# Antibody substitutions against a YfcL family protein

The target is a YfcL family protein from Pistricoccus aurantiacus.

Target sequence (residues written without a prefix): MSHPQRCEPIIRHVKISFQDTGDHDTMTDPLADRAAAIHEALRHMENHADEDQLFALGYLIPQVPLVMEMAEYEPENVEPEDFDALFAEWLEGTFAEDAMSPQDRGQILMLWLEACQLADAA

Starting antibody Fv (heavy chain H: and light chain L:, each numbered sequentially): VH: QVQLQQSGAELVRPGTSVKVSCKASGYSFTSGAIQWIKQRPGQGLEWIGVILLAPALTDYNANFKGKATLTADKSSSIVYMQLSSLTSDDSAVYFCARFVLIPEEEEHYWGQGTTLTVSS VL: DVVMTQTPLSLPVSLGDQASISCSSSQSLSHSNGYTYLHWYLQKPGQSPKLLIYKVSNRASGVPDRFSGSGSGTYFTLKISRVEAEDLGVYFCSQLFDLRTTFGGGTKLEIK

Predicted structure:
Amino acid sequence: MSHPQRCEPIIRHVKISFQDTGDHDTMTDPLADRAAAIHEALRHMENHADEDQLFALGYLIPQVPLVMEMAEYEPENVEPEDFDALFAEWLEGTFAEDAMSPQDRGQILMLWLEACQLADAA
Amino acid sequence: QVQLQQSGAELVRPGTSVKVSCKASGYSFTSGAIQWIKQRPGQGLEWIGVILLAPALTDYNANFKGKATLTADKSSSIVYMQLSSLTSDDSAVYFCARFVLIPEEEEHYWGQGTTLTVSS
Amino acid sequence: DVVMTQTPLSLPVSLGDQASISCSSSQSLSHSNGYTYLHWYLQKPGQSPKLLIYKVSNRASGVPDRFSGSGSGTYFTLKISRVEAEDLGVYFCSQLFDLRTTFGGGTKLEIK
């Protein structure tokens, strides 16, 4: 359950390799489960999107599995909310690197917030 | 139940600063954004800015850059708005608000408002 | 930022009348997910604004069916089919397209 000094996930500095951990029927991965729920919410939004206005979804959707690939953590030491924090940290960096305008990042953040809230309700 | 409870009314002198709080209770504090809105007596609603905890980000109406500063204390679920260099134009009711964006359950929560009076 | 223009500023009515309020935006409010983030609020004296209509046409919980919203693109309308005393107050349209919410100037619905 809760732990006084739980280990938070981090983003690896160097992207070394894709690591496939496979399916673990007897093992729960709260971070991966949260990421999957958010990813599904975003893909559902994509089904309703106007083709001319896919920029914000196109910014978010591919980054979910990328962040999961780069995450370093132990499944027993994390909670679902840790994914939200990890992805948010990633977004802060990418917004800064892209010199993202307040309007563009606001549009992206609207979709991010809605996806998180939909995953909370699932 | 989501509730936004704001700090009480303030009577302050020109040229000083004030800090208004907005305590969120209920669910999903870290998954939402808190908006701040100004309303002068008998007038419309003017957006001040927004604060998010994840990502950690603030954004402001250009008219309030340098006037308003938004901060948050995640452990206590409180957001703050500091207004600096107060003038009589700053006398207004200030609201915090949170918008839940789920399509079939969209609800908009507003604090009760904090009245600021800057006496000259 | 998106400019919201609301008309009329004052709308005097008799109880039982139909009322109509218009709102336009300086840009399209349709988001990449297919939703249009245009909202309507009612504010009564001394109170916080209360959500009436979200995403153009969806009534918020507890809002009577005499309230309806419509519109698309940059032009939107709120209609009240039969005004009741409890409907009096100031109506605002607003947008939440990019987290930088903005509001129309308000329409005061009042008795003639």
């Amino acid at each position: 359950m809760s732990h006084p000094q739980r280990c938070e996930p981090i983003i690896r500095h160097v992207k070394i390799s894709f690591q496939d951990t496979g399916d673990h029927d007897t093992m729960t991965d709260p971070l991966a489960d949260r990421a999957a729920a958010i990813h599904e919410a975003l893909r559902h939004m994509e089904n309703h999107a106007d083709e001319d206005q896919l920029f914000a979804l196109g910014y978010l959707i591919p980054q979910v599995p990328l962040v999961m690939e780069m995450a370093e953590y132990e499944p027993e030491n994390v909670e679902p909310e840790d994914f939200d924090a990890l992805f948010a940290e990633w977004l802060e960096g990418t917004f800064a690197e892209d010199a993202m305008s307040p309007q563009d990042r606001g549009q992206i953040l609207m979709l991010w917030l809605e996806a998180c809230q939909l995953a909370d309700a699932a | 139940q989501v509730q936004l409870q704001q700090s009480g009314a303030e009577l302050v002198r020109p040229g000083t600063s004030v800090k208004v709080s907005c305590k969120a209770s209920g669910y999903s504090f870290t998954s939402g954004a808190i908006q701040w809105i100004k309303q002068r007596p008998g007038q419309g609603l003017e957006w001040i800015g927004v604060i998010l905890l994840a990502p950690a980000l603030t954004d402001y109406n250009a008219n309030f850059k340098g006037k308003a500063t938004l901060t948050a204390d995640k452990s206590s679920s409180i957001v703050y708005m500091q207004l600096s260099s107060l003038t009589s134009d700053d006398s207004a009711v200030y609201f915090c608000a949170r918008f839940v964006l789920i399509p079939e359950e969209e609800e908009h929560y507003w604090g009760q408002g904090t009245t600021l009076t800057v006496s000259s | 930022d998106v400019v919201m223009t609301q008309t009329p500023l004052s709308l005097p009515v008799s109880l039982g009348d139909q009322a109509s309020i218009s709102c336009s935006s300086s840009q399209s409010l349709s988001h990449s997910n297919g939703y249009t983030y245009l909202h309507w609020y009612l504010q009564k004296p001394g109170q916080s604004p209360k959500l009436l209509i979200y995403k153009v046409s969806n009534r918020a919980s507890g809002v009577p069916d005499r309230f309806s919203g419509s519109g698309s693109g940059t032009y939107f309308t709120l209609k009240i089919s039969r005004v009741e005393a409890e409907d009096l107050g100031v109506y605002f349209c607003s947008q939440l397209f990019d987290l930088r919410t903005t509001f129309g100037g308000g329409t005061k619905l009042e008795i003639k």

All structures and binding outcomes here are computed predictions, not measurements.

## H:S28N/L:H31N

What do the two asparagines of H:S28N/L:H31N do? They are predicted to stabilize the complex, and this design becomes the current lead.

Like the histidine before it, L:N31 hydrogen-bonds to the Q107 backbone and lies against Q107 and L111. Its smaller size may let neighboring L:S32 settle closer, since that serine now reaches L54 and L57. H:28 makes no lasting contact either way, though the effects cannot be separated.

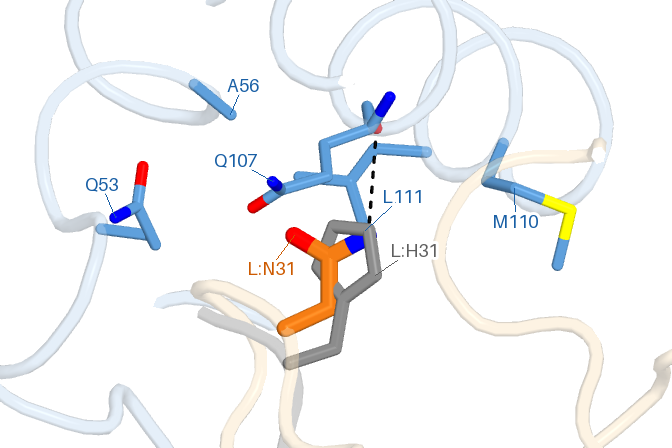
L:H31N near Q107 and L111, with the old side chain gray, the new one orange and target residues blue. The close-ups each come from a single predicted structure, whose polar contacts are dashed; only those that persist from model to model count as bonds in the text.

## H:S31F/H:R98K/L:F97P

How does H:S31F/H:R98K/L:F97P compare with the current lead? It is predicted to be very harmful.

H:F31 finds D84 and A85, but H:K98 loses a faint contact with Q117, and L:P97 gives up the phenylalanine's packing against Q107. The antibody shifts, and L:N31 loses its hydrogen bond. Either adding or removing an aromatic ring could drive the movement.

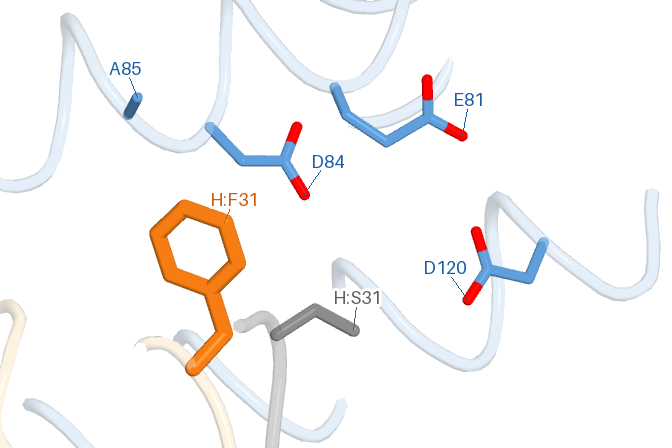
H:S31F with target residues E81, D84, A85 and D120.

## H:G32I/L:Y37F

What follows from H:G32I/L:Y37F? The pair is predicted to destabilize the complex severely.

L:Y37 rests on M110 and hydrogen-bonds to E114. Phenylalanine lacks the hydroxyl for that bond, and both interactions fade. H:32 only grazes L113 before and after, so the missing hydroxyl is the likelier cause, although replacing glycine could also strain its loop.

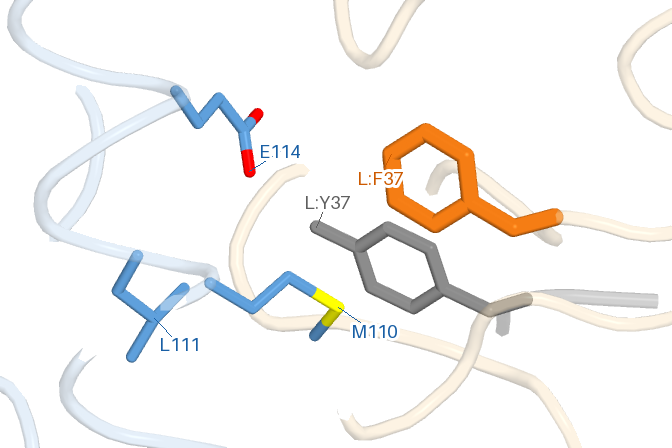
L:Y37F beside target residues M110, L111 and E114.

## H:A33W/L:S28K/L:G34N

How do the larger side chains of H:A33W/L:S28K/L:G34N fare? Together they are predicted to be very harmful.

H:W33 presses against L113, which alanine hardly reaches, but the antibody moves: H:L52 leaves L109 and H:L101 leaves M110. The tryptophan may be too bulky here. L:K28 stays off the target, and L:N34 merely brushes H48.

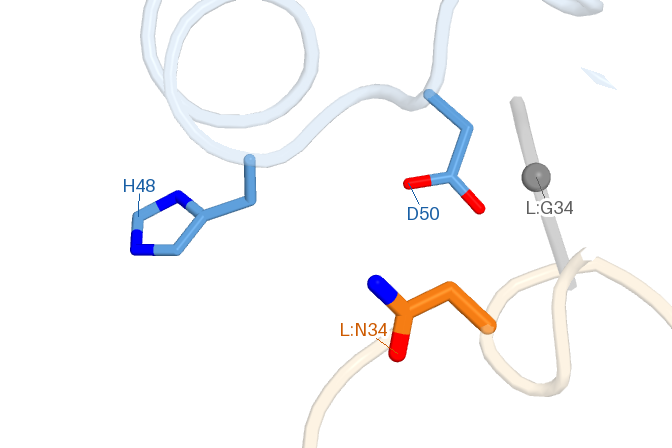
L:G34N near target H48 and D50, with the old binder laid onto the new pose.

## H:G32P/L:S28E/L:L99A

What happens with H:G32P/L:S28E/L:L99A? It is predicted to destabilize the complex greatly.

The antibody cannot be placed reliably, so there are no new contacts to read. In the current lead, L:L99 covers G106, L109, M110 and L113, a nonpolar patch that alanine probably cannot fill. Proline at H:32 may also distort its loop.

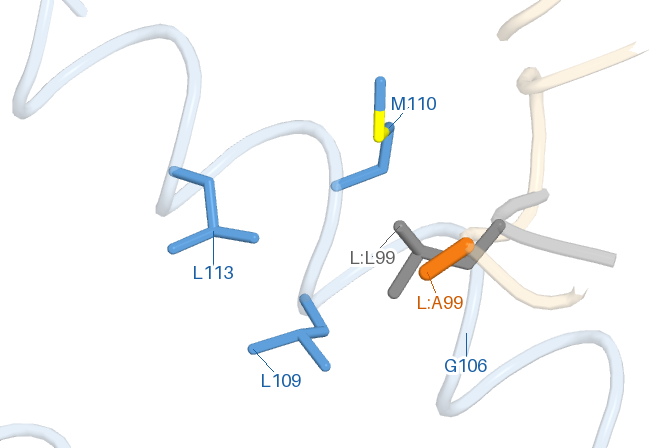
L:L99A with target residues G106, L109, M110 and L113.

## H:A56G/H:I102L

Does H:A56G/H:I102L shift the balance? It is predicted to be harmless but no improvement, so the current lead stays.

H:L102 keeps the contact with Q117 and adds L118, while H:G56 loses the backbone hydrogen bond to E92. Nearby, H:L57 gains packing as H:L52 and H:P55 lose some. These changes plausibly cancel.

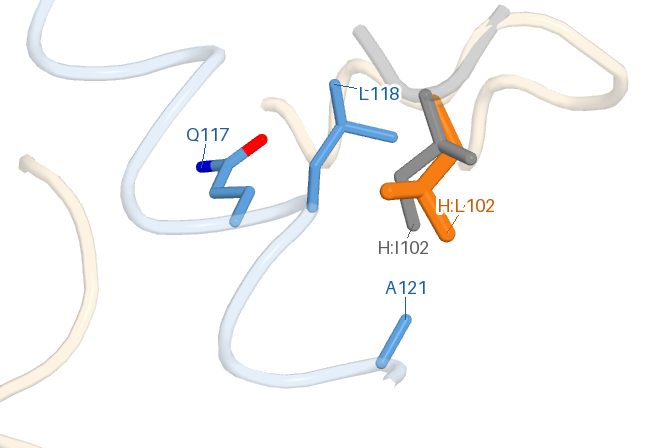
H:I102L alongside target Q117, L118 and A121.

## H:L53R/H:L57I

What comes of replacing two leucines in H:L53R/H:L57I? The change is predicted to be helpful, and both substitutions join the current lead.

Where leucine only skims L109, H:I57 sits against A88, E92 and L109. Isoleucine branches closer to the backbone, which may fit better between these helical surfaces. H:53 has no steady contact in either form, though an indirect effect is possible. Elsewhere, H:S31 gains a hydrogen bond to D120, and L:Q27 gains one to Q103.

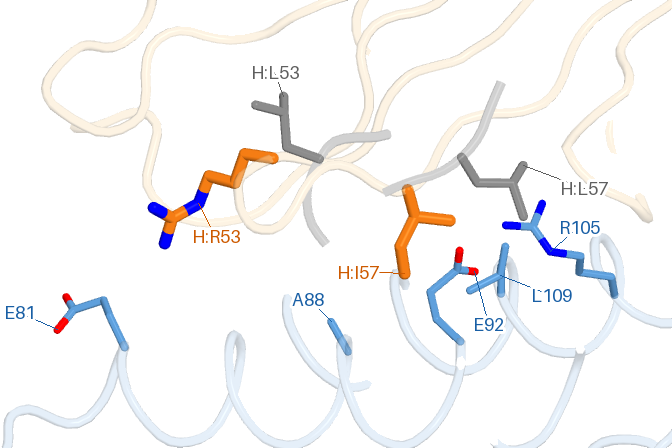
H:L53R/H:L57I with target E81, A88, E92, R105 and L109.

## H:I102L/L:N31S/L:S32A

Where does H:I102L/L:N31S/L:S32A leave the complex? It is predicted to destabilize it sharply.

L:S31 loses the asparagine's bond to the Q107 backbone, probably because it is too short. In the current lead, L:S32 hydrogen-bonds to the backbones of Q53, F55 and A56; alanine has no hydroxyl and bonds only to Q53, through its own backbone. H:L102 still meets Q117, pointing suspicion toward the light chain.

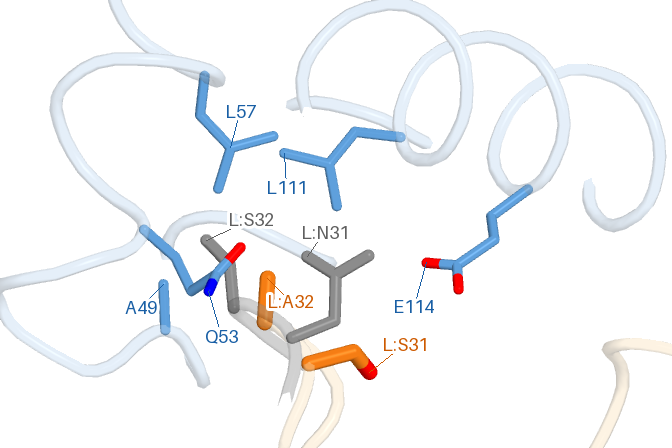
L:N31S/L:S32A near target Q53, L57, L111 and E114, with the old binder laid onto the new pose.

## H:L101S/L:S28G

What is the effect of H:L101S/L:S28G? It is predicted to be roughly neutral and is not carried forward.

H:S101 trades leucine's packing against M110 for a hydrogen bond to E114, while its backbone bond to Q117 survives. The polar gain may offset the nonpolar loss. L:G28 gives up only a glancing contact with Q53.

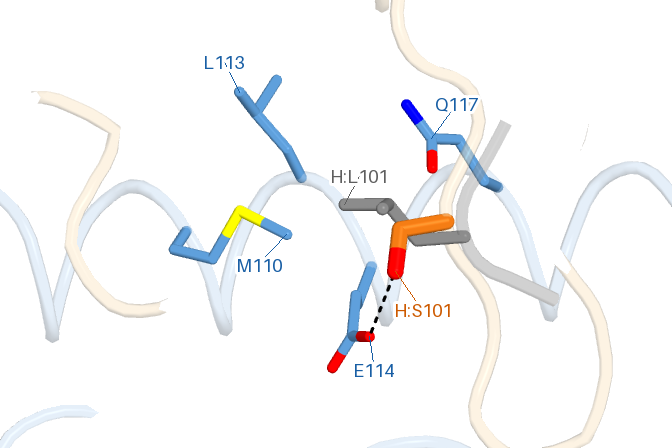
H:L101S among target residues M110, L113, E114 and Q117.

## H:E104D/L:S32A

How does the complex respond to H:E104D/L:S32A? This design is predicted to be harmful.

L:A32 lies against Q53, L57 and L111 but makes none of serine's hydrogen bonds, and neighboring L:N31 loses its bond to Q107. Neither acid at H:104 holds a target contact, which suggests that the serine hydroxyl is what matters.

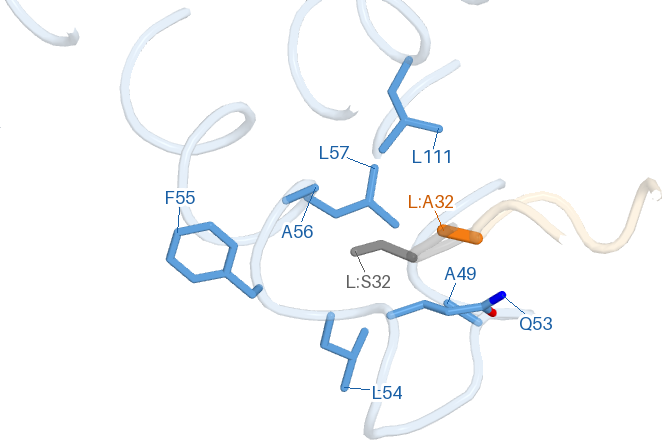
L:S32A beside the target stretch from Q53 to L57, with A49 and L111.

## H:P55G/L:D98N

Does H:P55G/L:D98N help or hurt? The combination is predicted to destabilize the complex strongly.

Glycine largely gives up proline's contacts with A85, A88 and E89. L:N98 keeps G106 and Q107 but loses Q103, and both L:N31 and L:S32 lose a bond to the target backbone. This design alone cannot show which substitution is responsible.

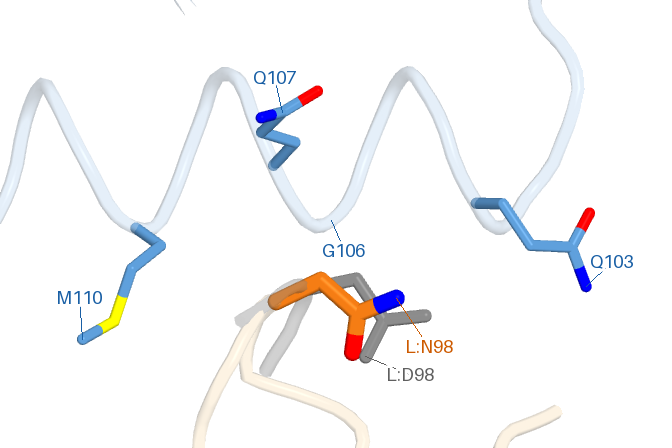
L:D98N with target Q103, G106, Q107 and M110.

## H:L101F/L:F97I/L:D98E

What does H:L101F/L:F97I/L:D98E bring? These substitutions are predicted to be very harmful.

H:F101 spreads farther than leucine, adding packing against L113 and Q117. However, L:I97 loses Q103 and Q107, and both L:E98 and L:N31 come away from Q107. Losing the cluster around these glutamines seems to outweigh any gain from the new ring.

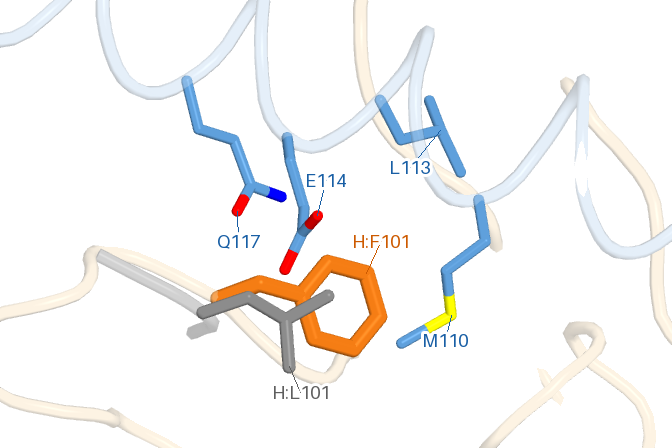
H:L101F with target M110, L113, E114 and Q117.

## H:S31V/L:Y35R/L:F97S

How does H:S31V/L:Y35R/L:F97S turn out? It is predicted to destabilize the complex.

L:R35 gains a salt bridge to E114 and contact with M45. Meanwhile, H:V31 exchanges C116 and the D120 hydrogen bond for contact with D84, L:S97 lets go of Q103 and Q107, and the antibody shifts. The new charge pair apparently cannot make up for these losses.

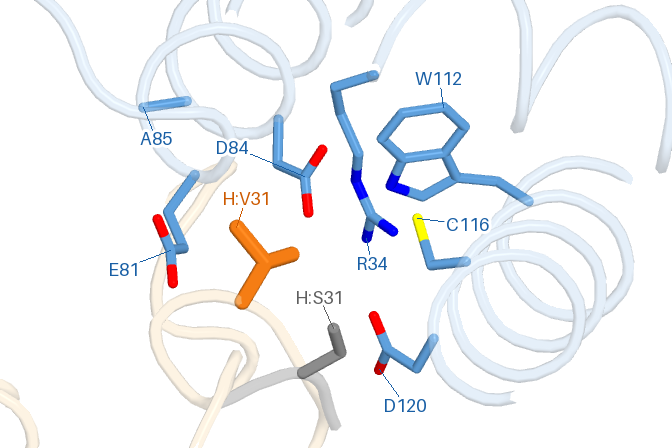
H:S31V with target residues including D84, W112, C116 and D120.

## L:S30L/L:D98N

What results from L:S30L/L:D98N? The pair is predicted to be highly harmful.

L:L30 loses only a marginal contact with Q53. L:N98 again leaves Q103, and the L:Q27 bond to Q103 disappears too. The repeat suggests a preference for aspartate at L:98, although its replacement is never tested alone.

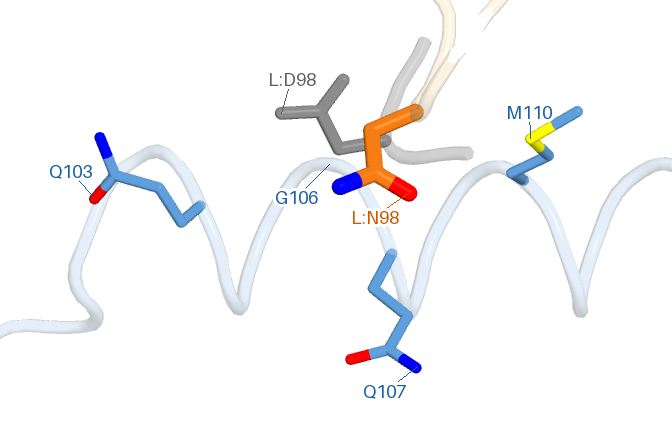
L:D98N near target residues Q103, G106, Q107 and M110.

## H:R53V/H:P55G/L:L29I

Does H:R53V/H:P55G/L:L29I help or hurt? It is predicted to stabilize the complex and becomes the current lead.

H:53 and L:29 make no steady contact before or after, and H:G55 sheds most of proline's packing, so direct contacts do not explain the gain. The loop may resettle, since H:L52 now reaches L109 and W112, and H:A54 meets D84. Glycine is tolerated here, making L:D98N the likelier problem in H:P55G/L:D98N.

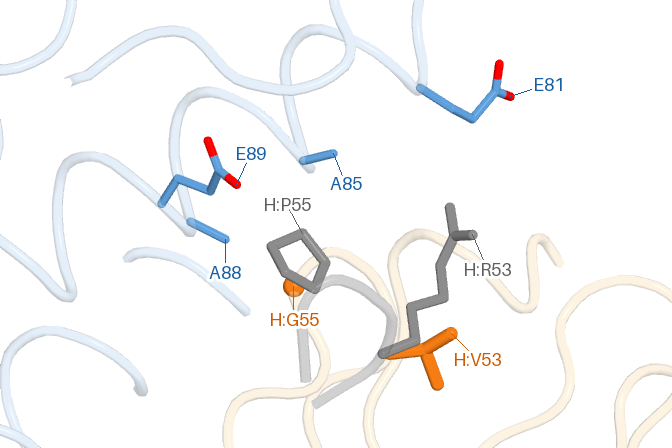
H:R53V/H:P55G with target E81, A85, A88 and E89.

## The resulting antibody

This last design is the best overall. It carries H:S28N/H:L53V/H:P55G/H:L57I/L:L29I/L:H31N, which together are predicted to stabilize the complex greatly relative to the start.

Final sequence: VH: QVQLQQSGAELVRPGTSVKVSCKASGYNFTSGAIQWIKQRPGQGLEWIGVILVAGAITDYNANFKGKATLTADKSSSIVYMQLSSLTSDDSAVYFCARFVLIPEEEEHYWGQGTTLTVSS VL: DVVMTQTPLSLPVSLGDQASISCSSSQSISNSNGYTYLHWYLQKPGQSPKLLIYKVSNRASGVPDRFSGSGSGTYFTLKISRVEAEDLGVYFCSQLFDLRTTFGGGTKLEIK

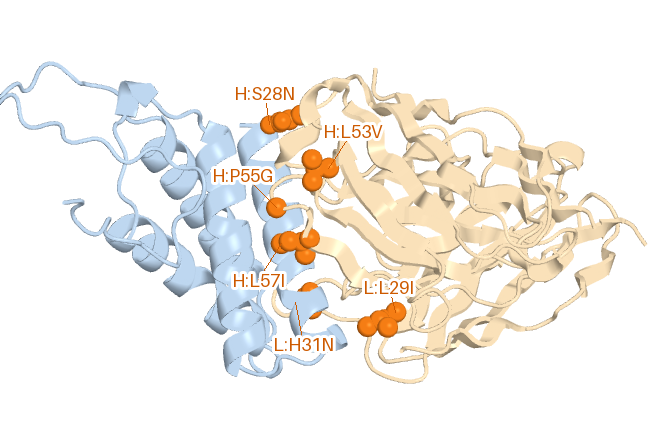
The final complex, with the target pale blue, the binder pale orange and side chains that differ from the start as orange spheres.

## What this target wants

The predictions favor nonpolar side chains over L109, M110 and W112, supplied by H:L52, H:I57, L:L96 and L:L99. H:101 and H:102 appear more tolerant, with the H:101 backbone bonding to Q117.

Around that core, they favor well-placed polar groups: L:N31 for the Q107 backbone, L:S32 for the backbone from Q53 to L57, L:N33 and L:Y37 for E114, and H:N28 and H:S31 for D120. Aromatic L:F97 and short, acidic L:D98 are preferred beside Q103 and Q107.

They disfavor added bulk at H:31 through H:33, removing the hydroxyl of L:S32 or L:Y37, shrinking L:N31 or L:L99, and replacing L:F97 or L:D98. Because every design combines substitutions, each single-position preference remains an inference.